Student: The target is an archaeal NFACT RNA-binding domain-containing protein. How does a minibinder grip a site where lysines and arginines mingle with acidic groups, hydrophobic patches and exposed backbone?

The target sequence is: MNFRRLIKIAESVSISIKRITILDMNMGKKIEDNDYRKYRWFYTSSGKLVVGGKSDRQNELVLKNFLKDNYKALHTREPGSGFMIIQSSRPSKKDVLEAAIFCGCFSKQWKKLRRNGKISVDVFPGEGIYKNKLMKVGTFGVRGKRENILVDPKLVLVFQKGVLRGIPDSDKINKKDIIAEIKPGRMSKERVVEYVLDKIRDKKVSKDEISSAIPSGKMSVG

The starting binder is: MSKKKKRELETAKDMARLYTAQSNALYLIHDVYGLADDSPEAETLRNMYARANRKRNRYLDILDANGEGSSPPHSYSWNGDADLDQ

This is the structural model for those sequences.
Amino acid sequence: MNFRRLIKIAESVSISIKRITILDMNMGKKIEDNDYRKYRWFYTSSGKLVVGGKSDRQNELVLKNFLKDNYKALHTREPGSGFMIIQSSRPSKKDVLEAAIFCGCFSKQWKKLRRNGKISVDVFPGEGIYKNKLMKVGTFGVRGKRENILVDPKLVLVFQKGVLRGIPDSDKINKKDIIAEIKPGRMSKERVVEYVLDKIRDKKVSKDEISSAIPSGKMSVG
Amino acid sequence: MSKKKKRELETAKDMARLYTAQSNALYLIHDVYGLADDSPEAETLRNMYARANRKRNRYLDILDANGEGSSPPHSYSWNGDADLDQ
Repeated sequence: MNFRRLIKIAESVSISIKRITILDMNMGKKIEDNDYRKYRWFYTSSGKLVVGGKSDRQNELVLKNFLKDNYKALHTREPGSGFMIIQSSRPSKKDVLEAAIFCGCFSKQWKKLRRNGKISVDVFPGEGIYKNKLMKVGTFGVRGKRENILVDPKLVLVFQKGVLRGIPDSDKINKKDIIAEIKPGRMSKERVVEYVLDKIRDKKVSKDEISSAIPSGKMSVG
Repeated sequence: MSKKKKRELETAKDMARLYTAQSNALYLIHDVYGLADDSPEAETLRNMYARANRKRNRYLDILDANGEGSSPPHSYSWNGDADLDQ
């Protein structure tokens, strides 16, 4: 008897885990065009929507309502991020990088950054995502190929669709439209919110709206 | 690649498969006994499942770092599995 034979026997005990595919739950339903705004969202520089959860419960809803098999999904390698889903069957490498920066910046990894740290983000096909009854809320399994991207956690504050968003910078963003640049730093979130509120003089934007547009943790704003 | 590194990668493959099988067995136990979601037995199984998956993930990370691509499942969560353990 050898170790590899024991592994094969243990694998043969595996019972087909019944999965309800997230897409089967959404068959026959049209998603309303404004439903995404209650989640974590932004548009990439190529105009593609990225949607992710703000909590474990929201990750359940986002995967239920916005995932398709041919979409790419992203999550930080470590726990504590949204499942970010690019709303495109053919995202470019730039779309994926922008989604990865967004995913990392709005994760628990922001608070854990060491000096000059980067955030590790995994990228995987939506068809590999699954859930079973032993998985806790907001926990999902992923089968198949995974890619990893190390991202610099940097955002710019702009308006997209009339809403203040912290998004990855790109050459397609007009510099005059950038309200502030956000990087890891020493300022409290509350002080950053006040700074941004003072800079937005021509629009009624609440402190809550600013708070939702920036990471959780300490920042540098400029 | 050195002979030592090749052995380490083969061990990582075997351990990832072992903890995948353990996860499957825990699911079988839960499924067969039909445990109530709020029972202490179901919570014990969920914690054992999370621990098995955490161990599997460590070996999968070794394989990924060495370009070995992974076939066994990997898991992702909002709350760390350790955050839910004592």

Tutor: We can compare each mutant with the incumbent, the best design so far. All structures and outcomes here are computed, not measured, and real binding may differ.

Student: What does Leu28His/Tyr49Gln do in the binder's helices?

Tutor: It underperforms in silico. Leu28 originally rests on target Ile15, while Tyr49 hydrogen-bonds to target Asn132 and lies against Leu134 and Met135. The mutant cannot be placed reliably. Lost hydrophobic contact may be responsible, but neither swap can be singled out.

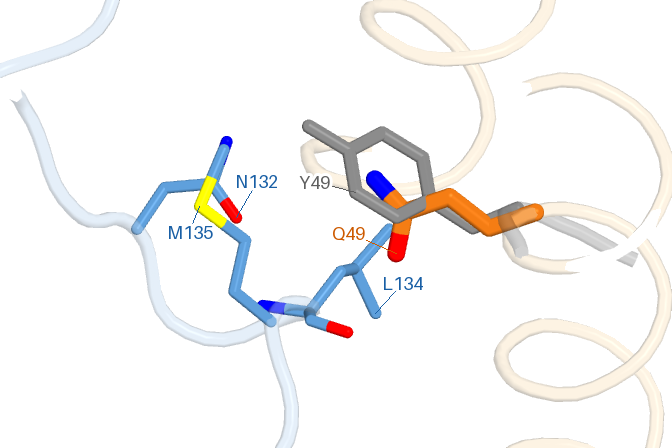
Tyr49Gln, overlaid on the earlier pose, near target Asn132, Leu134 and Met135, with the old side chain gray, the new one orange and target residues blue. In every panel, a dashed line is a polar contact in that particular model; a bond that most other predictions lack is treated as absent in the text.

Student: And Asp64Ser/Asn79Phe?

Tutor: The pair is level by the score, so the incumbent stays. It removes the side chains behind a salt bridge to target Arg146 and a hydrogen bond to target Asp56. The new pose is too uncertain to explain the tie.

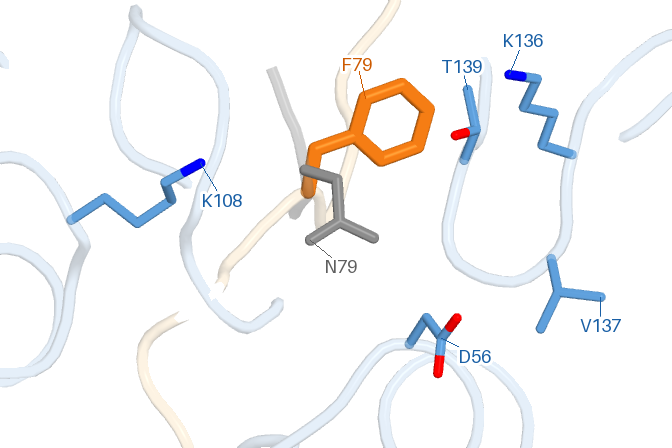
Asn79Phe near target Asp56, Lys108 and Lys136.

Student: What about His74Asn, on the binder's strand?

Tutor: It is predicted to bind worse. His74 pairs its backbone with target Val142 and leans on target Arg146. The smaller asparagine may fill that space less well, though there is no dependable pose to check.

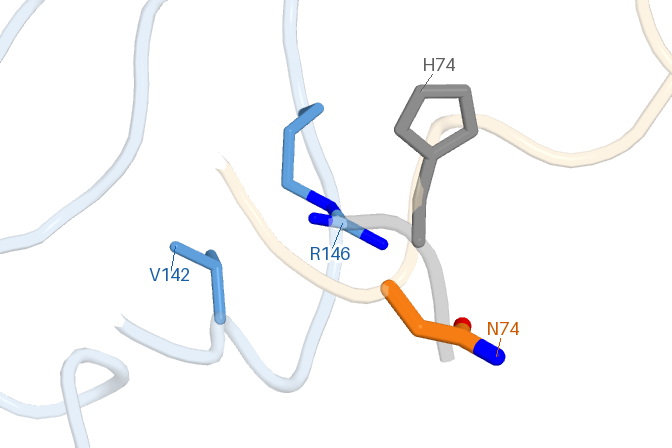
His74Asn beside target Val142 and Arg146.

Student: And Trp78Asp, in the loop beyond?

Tutor: That is computed to be unfavorable. Trp78 nestles among target Lys54, Ser55, Asp56, Gly80, Ser81, Gly82 and Lys108. The mutant's placement is uncertain, but aspartate presumably sacrifices that broad contact and brings like charge toward Asp56.

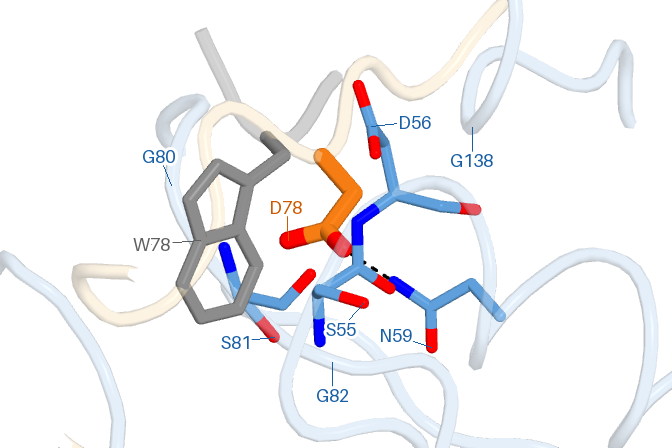
Trp78Asp among target Ser55, Asp56, Gly80 and Ser81.

Student: How does Asn24Gly/Asp61Phe fare?

Tutor: It ties in silico and is not kept. Glycine gives up a hydrogen bond to target Ser14, and Phe61 touches target Glu78 where aspartate touched Arg77. Binder Pro73 trades packing for a backbone hydrogen bond to target Arg146, so gains may offset losses.

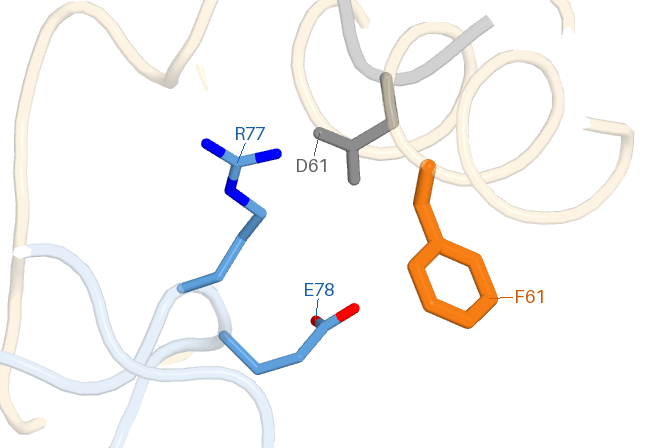
Asp61Phe beside target Arg77 and Glu78.

Student: What happens with His74Arg?

Tutor: It is predicted to bind far better and becomes the incumbent. Arginine keeps histidine's contacts with target Val142 and Arg146, and adds a salt bridge to Asp122 and a hydrogen bond to the backbone of Arg77. Its reach and charge probably outweigh repulsion from Arg77.

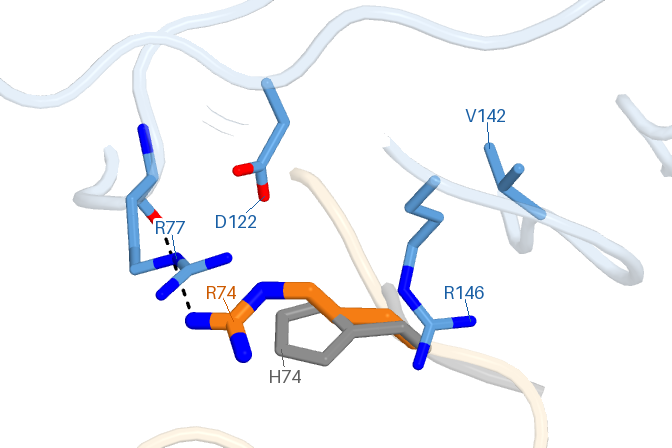
His74Arg with target Arg77, Asp122, Val142 and Arg146.

Student: What does Glu10Trp/Arg46Tyr do on that background?

Tutor: It is predicted to be very harmful. Trp10 loses glutamate's salt bridge to target Arg4. Position 46 leaves target Leu134 for Pro79, Lys108, Gln109 and Lys112 as the binder shifts, and binder Asp14 also loses Arg4. The new contacts apparently cannot repay these losses, whichever swap drives them.

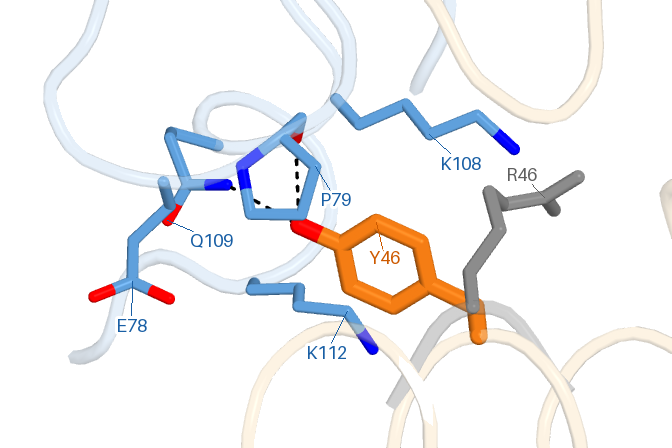
Arg46Tyr near target Pro79, Lys108, Gln109 and Lys112, with the old binder overlaid on the new pose.

Student: And Leu60Val, in the second helix?

Tutor: This mutant outperforms the incumbent in silico and replaces it. Both side chains only graze target Arg146, so direct contacts do not explain the gain. Nearby, binder Asp61 settles against target Arg77 as binder Asp64 leaves it, suggesting an indirect effect.

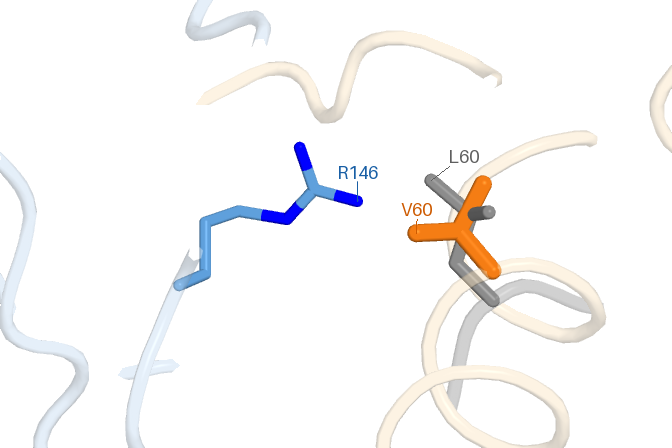
Leu60Val near target Arg146, with the old binder overlaid on the new pose.

Student: What about Tyr27Leu/Pro72Phe?

Tutor: The pair is predicted to be helpful and is carried forward. Leu27 retains tyrosine's contacts with target Asn132 and Leu134 but loses Ile17. Phe72 keeps proline's backbone hydrogen bond to target Arg146, and binder Gly69 gains one too. The loop may sit better, though neither swap is tested alone.

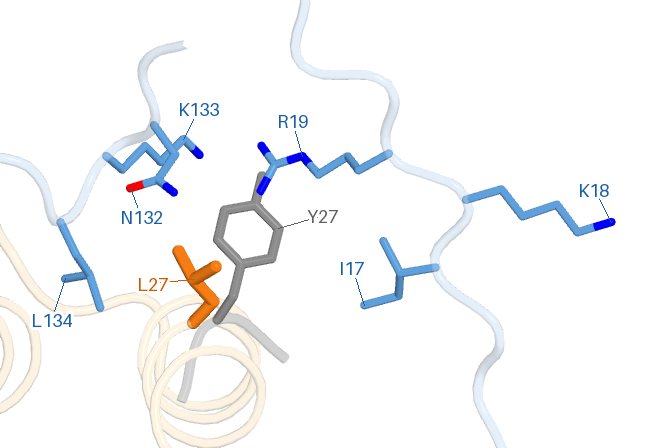
Tyr27Leu near target Ile17, Asn132 and Leu134.

Student: Does Ile29Val/Tyr33His matter?

Tutor: It is predicted to be harmless, and the incumbent stands. The old residues merely brush target Leu6 and Ile9, and their replacements make no lasting contact, so there is probably little to lose.

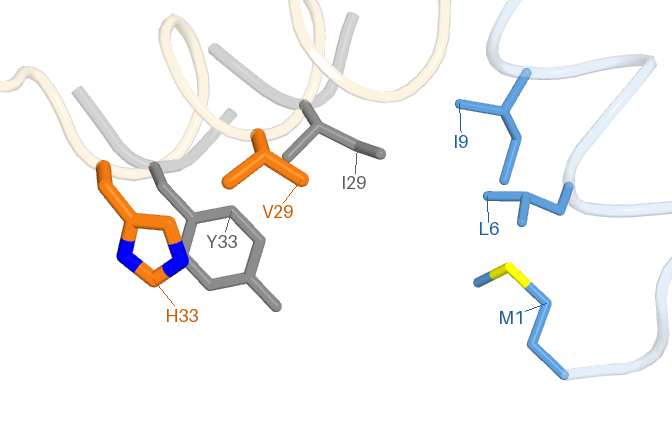
Ile29Val/Tyr33His near target Met1, Leu6 and Ile9.

Student: How about Trp78Tyr?

Tutor: It is computed to be neutral, so tryptophan stays. Tyrosine covers the same target residues and keeps the backbone pairing with Gly80, while exchanging a hydrogen bond to Lys108 for one to the Lys54 backbone. Another aromatic ring seems to supply what aspartate cannot.

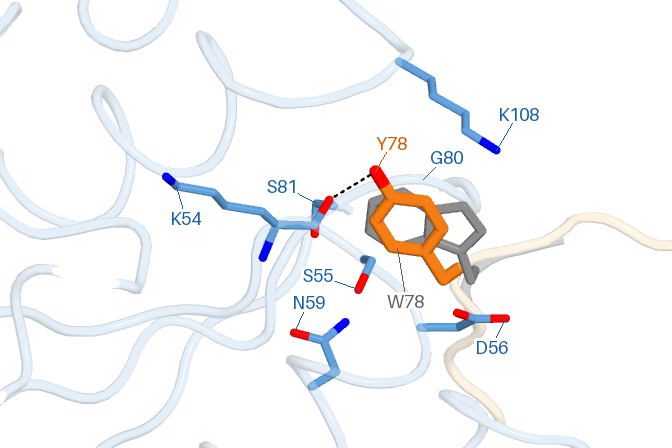
Trp78Tyr among target Lys54, Asp56, Gly80 and Lys108.

Student: And His30Asp?

Tutor: By the score, it is about even and is not adopted. Aspartate preserves histidine's packing against target Lys133 and Leu134 and adds a salt bridge to Lys133. That attraction may only just repay the cost of shedding water.

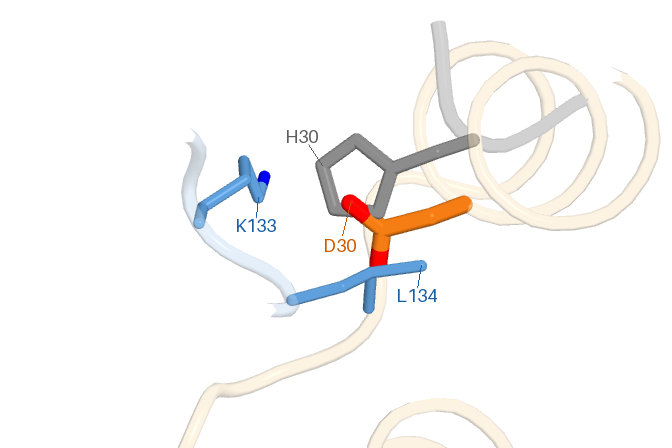
His30Asp beside target Lys133 and Leu134.

Student: What comes of Tyr49Ser/Arg74Lys?

Tutor: It roughly matches the incumbent in silico, without displacing it. Ser49 still touches target Leu134 but loses Asn132 and Met135. Lys74 loses the hydrogen bond to target Arg77, keeps Val142, and forms the Asp122 salt bridge, which arginine lacks in the current incumbent. The two swaps could be compensating for each other.

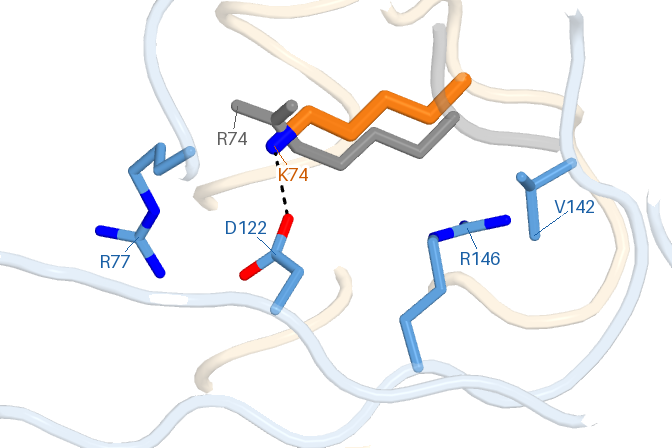
Arg74Lys with target Arg77, Asp122, Val142 and Arg146.

Student: And Ser70Asp, in the loop before the strand?

Tutor: It is predicted to bind about as well, and serine stays. Aspartate remains against target Lys145 but loses serine's packing and backbone hydrogen bond with target Gly144. The positive surroundings may compensate, although no salt bridge appears.

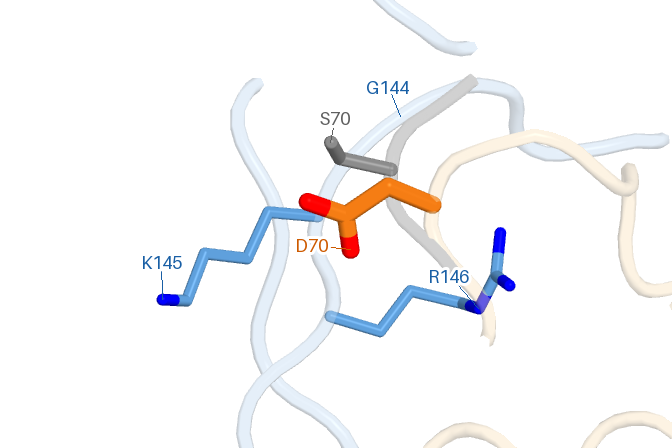
Ser70Asp beside target Gly144, Lys145 and Arg146.

Student: What about the combination Asp31Gln/Trp78Tyr?

Tutor: It is computed to make little difference and is set aside. Position 31 trades a glancing contact with target Lys133 for one with Ile9. Tyr78 again preserves tryptophan's packing, supporting the idea that either ring serves.

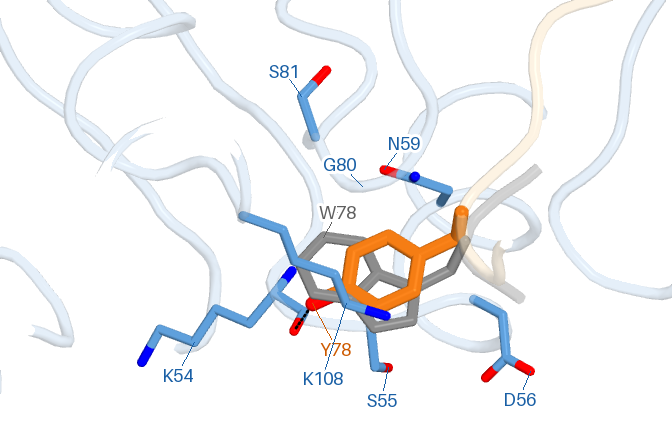
Trp78Tyr with target Lys54, Ser55, Gly80 and Lys108.

Student: How does Val60Glu/Tyr76Arg fare?

Tutor: It is far inferior by the score. Glu60 turns a faint contact with target Arg146 into a salt bridge, and Arg76 forms another with target Asp122. However, tyrosine's packing against target Phe124 and Arg146 disappears, and Arg76 lies near the like charge of target Arg77. The binder shifts, and its Gly69 and Phe72 lose their hydrogen bonds to Arg146. Either swap could be responsible.

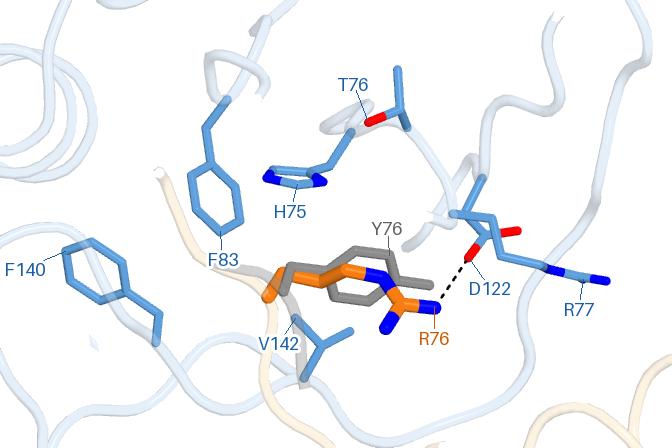
Tyr76Arg among target His75, Arg77, Phe83 and Asp122.

Student: Which design comes out best overall?

Tutor: The one carrying Tyr27Leu/Leu60Val/Pro72Phe/His74Arg, which is predicted to bind far better than the start, with a confidently modelled interface.

Its sequence is: MSKKKKRELETAKDMARLYTAQSNALLLIHDVYGLADDSPEAETLRNMYARANRKRNRYVDILDANGEGSSFPRSYSWNGDADLDQ

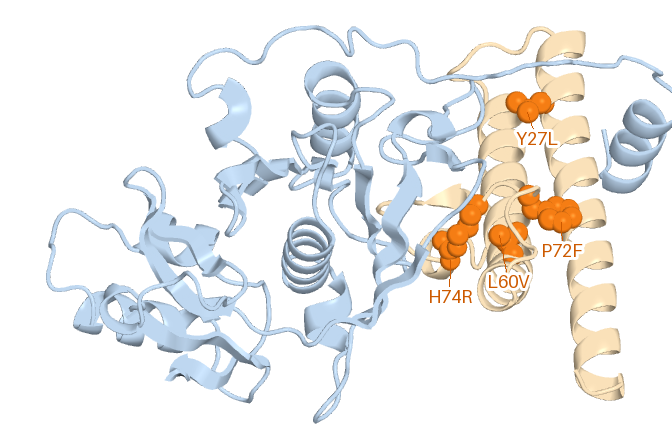
The final complex, with the target pale blue, the binder pale orange and side chains that differ from the start as orange spheres.

Student: So what does this target want from a binder?

Tutor: The predictions favor a strand and loop whose backbone pairs with target Val142, Phe140 and Gly80. At binder position 74 they favor a long, positive side chain, with arginine the clearest single gain and lysine tolerated in a double mutant. Position 78 suits an aromatic ring, either tryptophan or tyrosine. Position 76 probably needs its tyrosine against target His75, Phe83 and Phe124, though that evidence comes from paired swaps.

On the helices, binder Leu27, His30, Arg46 and Tyr49 gather around target Leu134. Valine is preferred to leucine at 60, and Leu27 and Phe72 are favored together.

The predictions disfavor asparagine at 74, aspartate at 78, and the pairs Leu28His/Tyr49Gln, Glu10Trp/Arg46Tyr and Val60Glu/Tyr76Arg. Even on this charged surface, an extra salt bridge does not assure a computed gain, especially when packing is lost along with it.